Substitutions in a nanobody directed at a flavin reductase-like protein

Target, a flavin reductase-like domain-containing protein: MNKISLNTGITMFPMPAAVISVGFGEEANLITLAYIGKVCMNPPIIAISLQPKRHSYKLIEKHGEFVINYPTKDQLREMDYCGTRSGRDVNKWEDLNLTKEQGIVVQVPMVKEFPWNMECKVIKRIELGSHVCYFGEVVTTHSDSRFVTNNRLDPEKFNCFAYINGNYIGLQNGIIGNHGFSMK

Starting nanobody (VHH): QVQLVESGGGSVQAGGSLRLSCVASGDTFSIREMGWFRQAPGKEREGVAALNSFTSYTYYADSVKGRFTVSLDNAKNTVYLQMNSLKPEDTALYYCAARLSPTEDWLAPEKFDYWGQGTQVTVSA

Computed backbone of the complex, before any changes:
């Protein structure tokens, strides 16, 4: 094995990607982010990071809420659209025929057409270099029933994909091991 | 349940300064936004300033922009209103308020869930 040194840069493999809704009412907007991580189980906290120059930054600052909407792989066009345009310039809901759906707790709407939605309240923010990181407590999770088994996401039913270096990468379906299998 | 207690009111001559404080107690983690309101005799209660408890966002009534600053000390669960360049028309009973959900109408009193007892500010000509 011959290793080479590469220049710096953050390459996480694989990265999640989701469409984040922010704001509510007429100003509600959508943005695709890949800087997403589960960072705490109790309370359940997801971190998202975005640049202050983004239109959606102002909406998160203003309201302190967001919704994480996870599409299927058949909805990649909508995801890419939300990541390559600014809500300052276009109406993403109308352009993509997406429906604002009111959740249970936060004022920010869910994307009705996307099957997995997490309502989040900002509980902490940290200014970093190019990005602000928001820690959102997940206060309610919604799912299309097709993807749920025993009140949990079923990885055999939900076709996940990853984001790597500007590419949407399919994952092989099927469970290849369970947590703790090495203890047997 | 949230309790709010204001302090720092008083009398001052025009051009002077005062700093109001509002200490929150009880279920303070449920508070999403805090604000200051005022009511002069014979007038309706009006919004002065508000902030989001978890971000740095602030909102001000036009009549106080540039003169008043709202801030929050999370360690003390205390919101402040720094009032500079005070005018006789700022004379009012000042209330601290809190709400558990965001709204687009930042300074509408009907959108706030909890209220303090008020502290009097009197500005002499």

The site comprised the target's helical residues I60 to H63, strand residues E65, K121 to I123, R125 and E127, and loop residues F24, E27, G64 and Q107. The nanobody reached it through R32 in CDR1; N52, F54, T55 and Y57 in CDR2; and P102, E104 and W106 in CDR3. Numbering is sequential along each chain and follows no antibody scheme. All structures and binding effects described here were computed, and none was measured. Each variant was made from, and compared with, the best design so far, and substitutions always refer to the nanobody.

1. S56M/Y57F, in CDR2, was predicted to diminish binding greatly. S56 had only grazed target E61 and R125, while Y57 had rested against target E61 and K62. The pair made this region more hydrophobic opposite charged residues, which may have been unfavorable, but no reliable complex was modelled and neither substitution could be singled out.

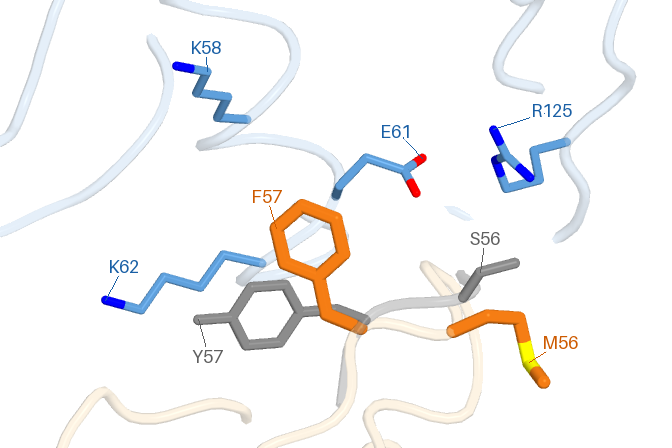
S56M/Y57F laid onto the earlier pose near target K58, E61, K62 and R125, with old side chains gray, new ones orange and target residues blue. Each close-up shows one of several predicted models, with close polar atoms joined by dashes; the description keeps to bonds found in a majority of the models.

2. R32F alone, in CDR1, was predicted to diminish binding sharply. The arginine had hydrogen-bonded to the backbone of target G64 and V122 and lain against K121. A phenyl ring cannot donate such bonds, which probably explains why the variant had no well-defined pose.

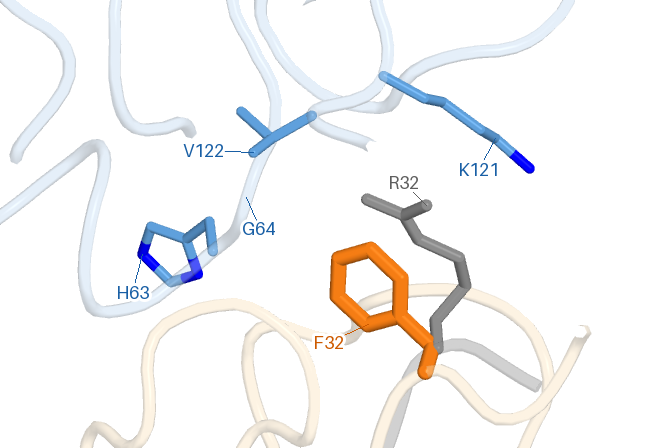
R32F beside target H63, G64, K121 and V122.

3. For T55I, in CDR2, the prediction was greatly diminished binding. T55 had packed against target E61 and hydrogen-bonded to its backbone. Isoleucine keeps the branched shape but replaces the hydroxyl with a larger, nonpolar group. The binding mode became uncertain, suggesting a need for the hydroxyl, the smaller size or both.

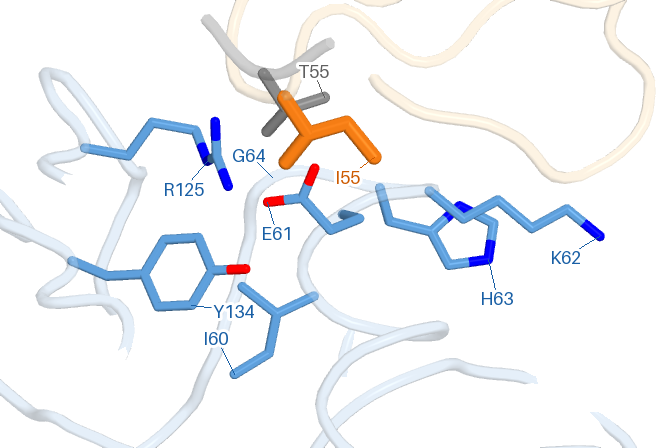
T55I laid onto the earlier pose, near target I60 to G64, R125 and Y134.

4. T55N/L100W/E104Y was predicted to diminish binding severely. It altered the T55 contact with target E61 and put large aromatic rings at two CDR3 positions: L100, which had no persistent target contact, and E104, which had lain against target F24. With no dependable pose, the loss could not be assigned among the three.

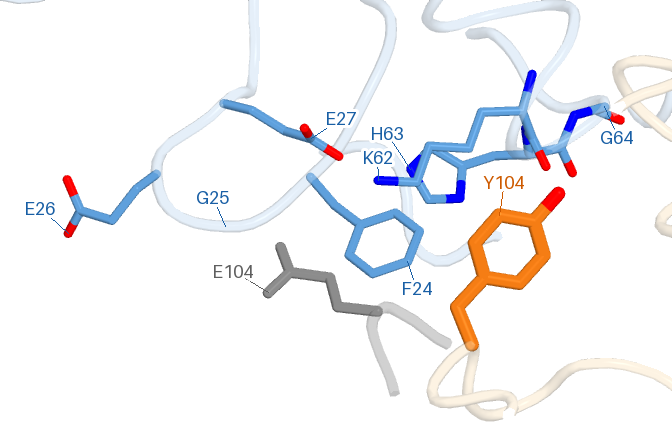
E104Y laid onto the earlier pose, near target F24 to E27 and K62 to G64.

5. P102R, in CDR3, was predicted to diminish binding by a wide margin. The proline had nestled among target F24, H63, E65 and Q107. Arginine might in principle have paired with E65, but the model found no convincing placement. A compact ring that also stiffens the loop seemed to suit this spot better than a long, charged chain.

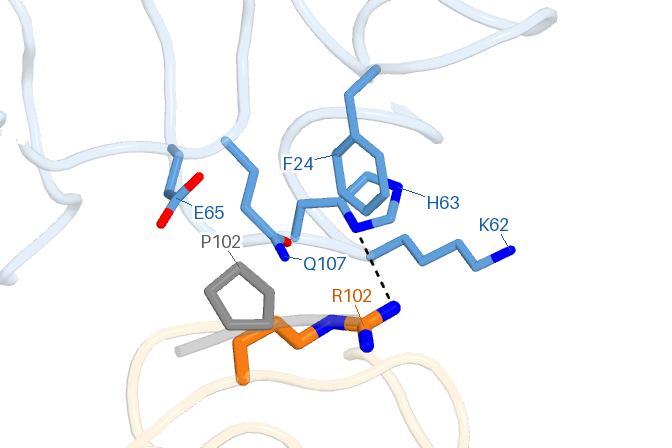
P102R among target F24, K62, H63, E65 and Q107.

6. With S30D/S56R/F112Y, binding was predicted to diminish greatly. S30 in CDR1 and F112 in CDR3 had made no lasting contact with the target, and S56 lay at the fringe, by target E61 and R125. An arginine there could have been crowded or repelled by R125, although the unresolved complex left this untested.

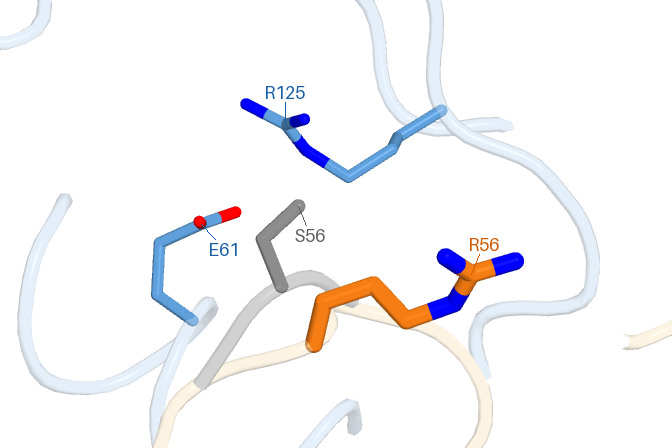
S56R near target E61 and R125.

7. E104N was predicted to boost binding, and the variant became the best design so far. The glutamate had packed against target F24 while holding its negative charge close to target E27. Asparagine kept the packing and added hydrogen bonds to the F24 backbone and to target H63. The gain plausibly came from both relieving repulsion and supplying a short amide, which can donate as well as accept hydrogen bonds.

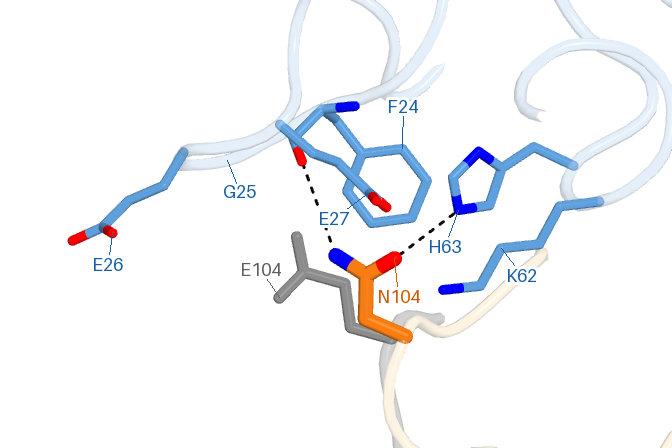
E104N beside target F24 to E27, K62 and H63.

8. T103G/N104R, in CDR3, was predicted to diminish binding markedly, and no stable placement emerged. T103 had only brushed target F24 and H63, whereas N104 had bonded to both. Although arginine would complement the charge of target E27, it may have been too long to reproduce those bonds. Glycine may also have loosened the loop.

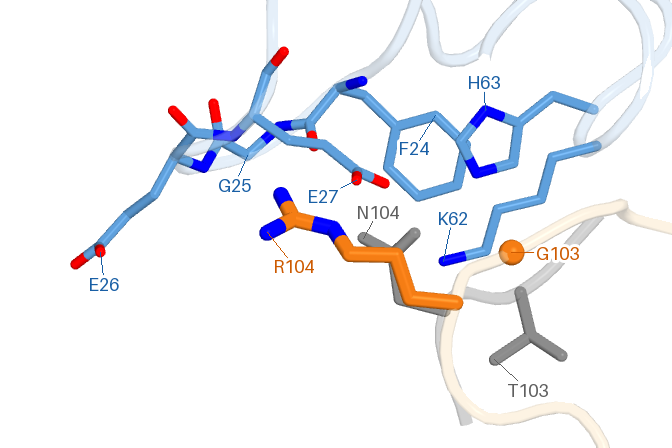
T103G/N104R laid onto the earlier pose, near target F24 to E27, K62 and H63.

9. S56N/T103S was predicted to boost binding and was carried forward with E104N. In the preceding design, S56 had formed two hydrogen bonds with target E61, one involving backbone, yet N56 made no consistent contact. S103 grazed target F24 and H63 as threonine had. Both positions stayed small and polar, but the contacts did not explain the gain.

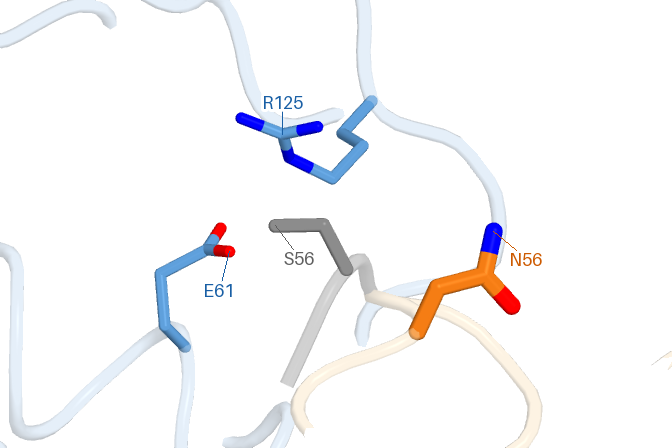
S56N near target E61 and R125.

10. Y57H/S103K was predicted to diminish binding substantially. Histidine offered a smaller ring to target E61 and K62, where Y57 had packed, and lysine put a long, charged chain where S103 had skimmed target F24 and H63. Either could have caused the loss of a defined pose.

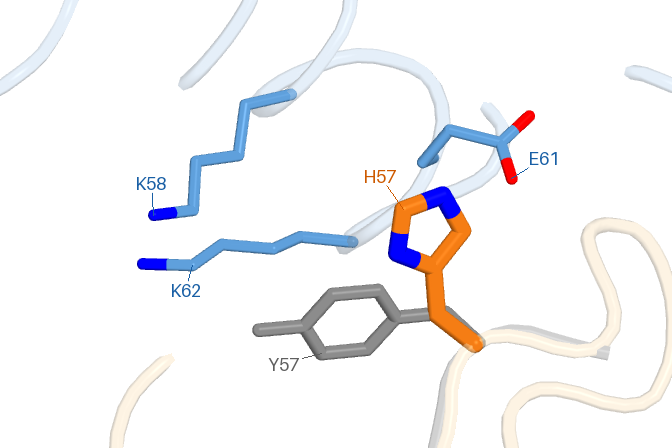
Y57H laid onto the earlier pose, near target K58, E61 and K62.

11. Greatly diminished binding was predicted for F54W/T55I/S103Q. F54 had covered the hydrophobic target residues V122 and I123, T55 had bonded to the target E61 backbone and packed against E61 and R125, and S103 had been peripheral. All three side chains grew, and the complex could not be modelled reliably. T55I had been damaging alone in variant 3, so this result said little about the other two.

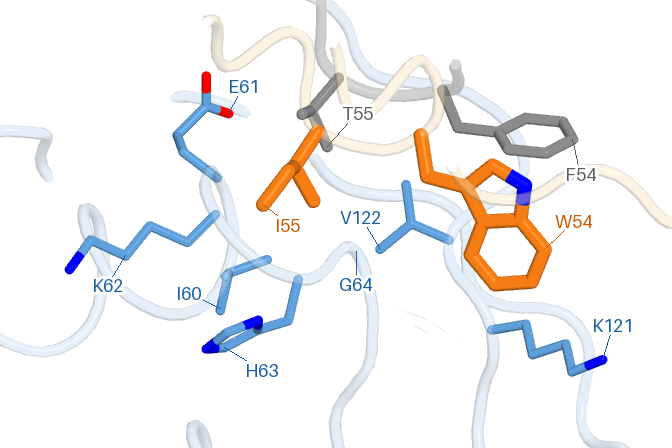
F54W/T55I laid onto the earlier pose, near target I60 to G64, K121 and V122.

12. T55S was predicted to diminish binding. Serine kept the hydrogen bond to the target E61 backbone but lost the packing against E61 and R125. Nearby, the backbone bond from N52 moved from target H63 to E61, F54 left target I123 and gained contact with H63 and G64, and R32 no longer lay against target K121. Together with the larger loss for T55I, this suggested that threonine's hydroxyl supplied the bond while its methyl group helped seat CDR2.

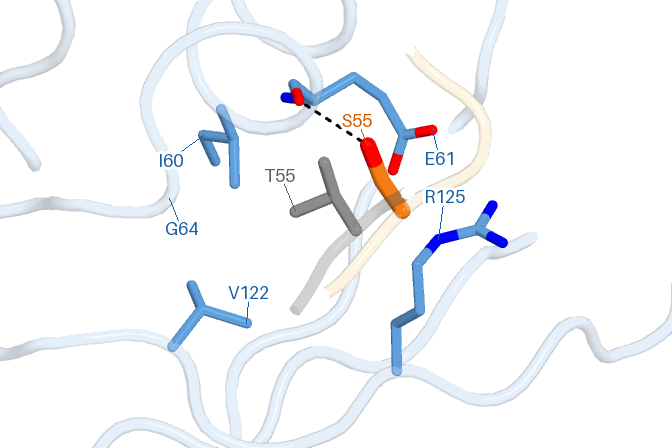
T55S near target I60, E61, G64, V122 and R125.

13. R32D was predicted to diminish binding heavily, leaving the pose undetermined. Aspartate might have attracted target K121, but it is much shorter than arginine and cannot donate hydrogen bonds to the backbone of target G64 and V122. As with R32F, the result pointed to a need for a long hydrogen-bond donor.

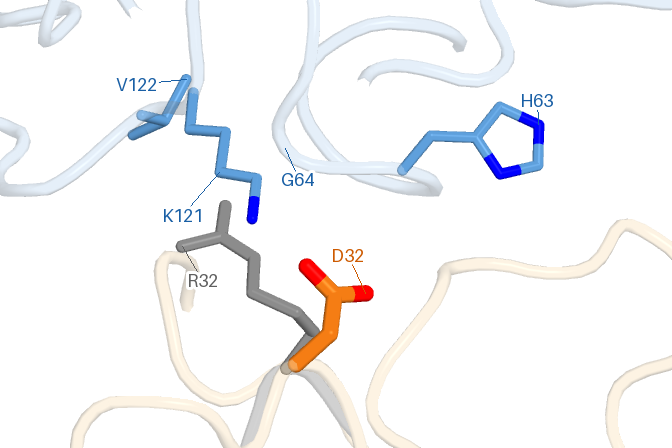
R32D laid onto the earlier pose, near target H63, G64, K121 and V122.

14. For N52L/Y57W/S103G, binding was predicted to diminish sharply. Leucine removed the amide of N52, which had bonded to the target H63 backbone. Tryptophan enlarged the ring facing target E61 and K62, and glycine removed a side chain that had scarcely met the target. No credible complex was obtained to separate these effects.

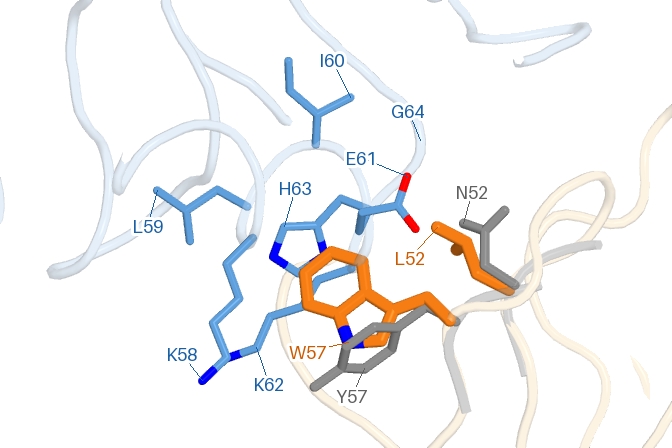
N52L/Y57W laid onto the earlier pose, near target K58 to G64.

15. R32P/F54Y/Y57A was predicted to diminish binding greatly, and the nanobody had no clear placement. Proline could not make the bonds from R32 to target G64 and V122, tyrosine added a hydroxyl near target V122 and I123, and alanine removed the ring against target E61 and K62. Given variants 2 and 13, losing R32 may have been sufficient.

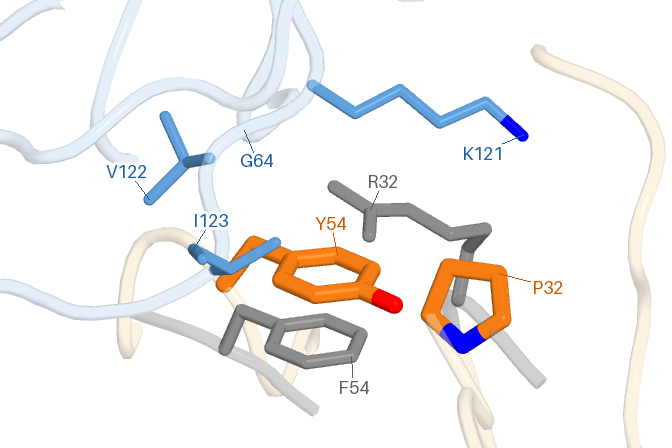
R32P/F54Y laid onto the earlier pose, near target G64 and K121 to I123.

16. S53A/S101M/F112Y was predicted to boost binding, and all three substitutions were kept. Positions 53 in CDR2 and 112 in CDR3 had no regular target contact before or after, and M101 in CDR3 grazed target Q107 as serine had. The new contacts all involved target H63, which gained a hydrogen bond from nanobody E33 and packing from N52 and W106. The substitutions may therefore have acted indirectly by adjusting the loops, though none was tested alone. F112Y was evidently tolerated here, making it a less likely cause of the loss in variant 6.

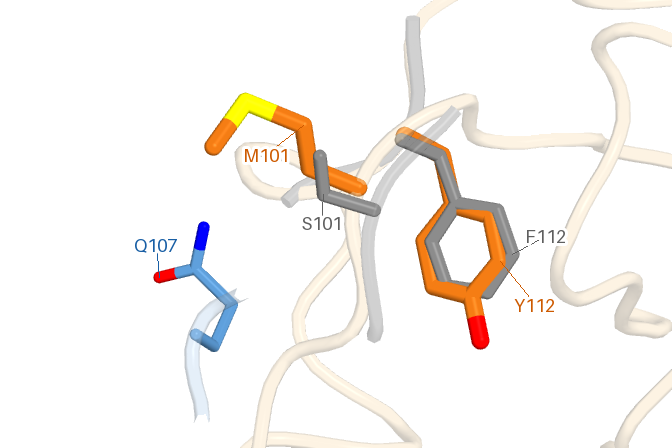
S101M/F112Y, with target Q107 shown.

17. F54W/N56R/S103T was predicted to diminish binding severely. In the best design so far, N56 now made a backbone hydrogen bond with target E61 and packed against R125. Arginine would have brought a like charge beside R125, and tryptophan may have been too bulky over target V122 and I123. S103T merely restored the starting residue. The pose was too uncertain to distinguish these explanations.

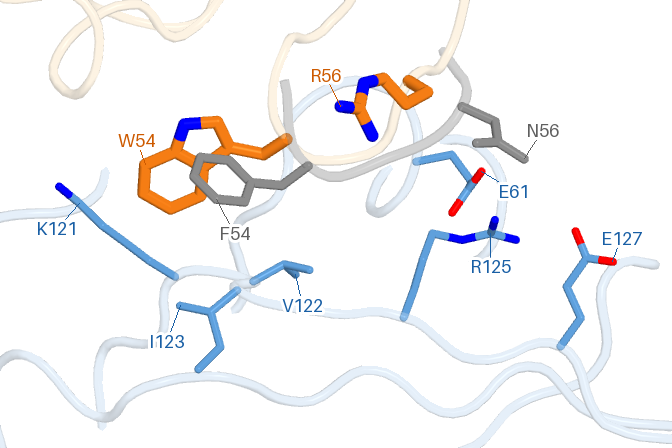
F54W/N56R near target E61, K121 to I123, R125 and E127.

18. F54I/Y57F was predicted to diminish binding greatly. I54 still packed against target V122 and I123, and F57 against target E61 and K62. N56 lost its backbone hydrogen bond with target E61, while T55 gained contact with R125. These modest shifts did not fully explain so large a loss. The ring at 54, the hydroxyl at 57 or both may have mattered more than the contacts showed.

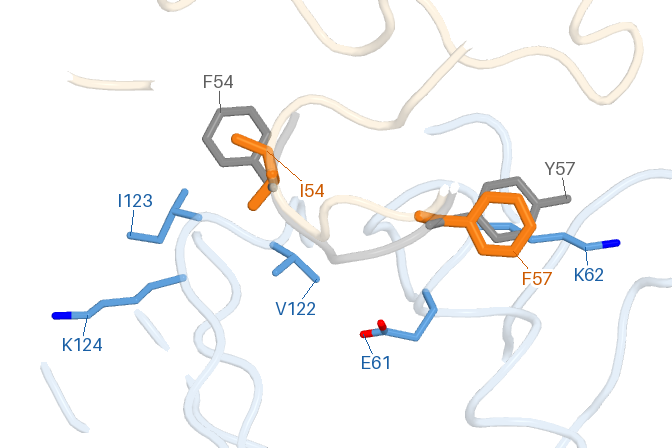
F54I/Y57F near target E61, K62 and V122 to K124.

The best design overall was variant 16, which carried S53A/S56N/S101M/T103S/E104N/F112Y. It was predicted to bind far better than the starting nanobody, and its interface was modelled with confidence.

Final nanobody: QVQLVESGGGSVQAGGSLRLSCVASGDTFSIREMGWFRQAPGKEREGVAALNAFTNYTYYADSVKGRFTVSLDNAKNTVYLQMNSLKPEDTALYYCAARLMPSNDWLAPEKYDYWGQGTQVTVSA

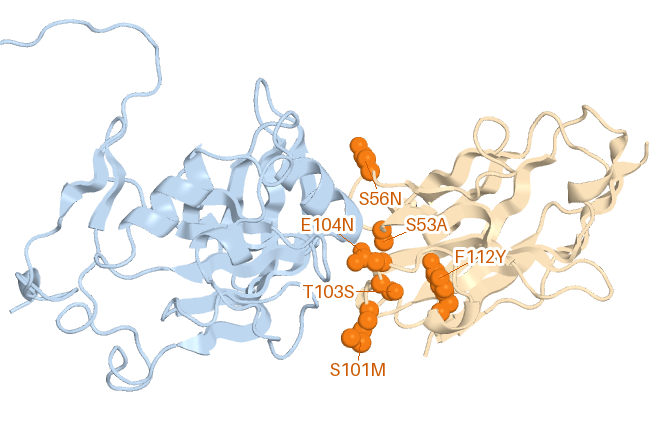
The final complex, with the target pale blue, the nanobody pale orange and side chains that differ from the start as orange spheres.

Overall, the predictions favored a binder that hydrogen-bonded to the target's exposed backbone and packed closely around H63. Single substitutions gave the clearest evidence. Position 32 called for arginine, a long donor reaching target G64 and V122. Position 55 called for threonine, with both hydroxyl and methyl, at target E61. Position 102 favored compact proline among target F24, H63, E65 and Q107, and position 104 favored a short, neutral amide bonding to target F24 and H63.

The remaining contacts were tested only in combination or not at all. The favored design had F54 on target V122 and I123, Y57 along target E61 and K62, a small polar residue at 56, and E33, N52 and W106 gathered at target H63. The predictions argued against an acid at 104 near target E27, against replacing R32, T55 or P102, and, less conclusively, against long side chains at 56 or altered rings at 54 and 57. Charge complementarity alone was a poor guide, as arginine at 102 and aspartate at 32 showed, while changes at the rim, outside the main contacts, offered room for predicted gains.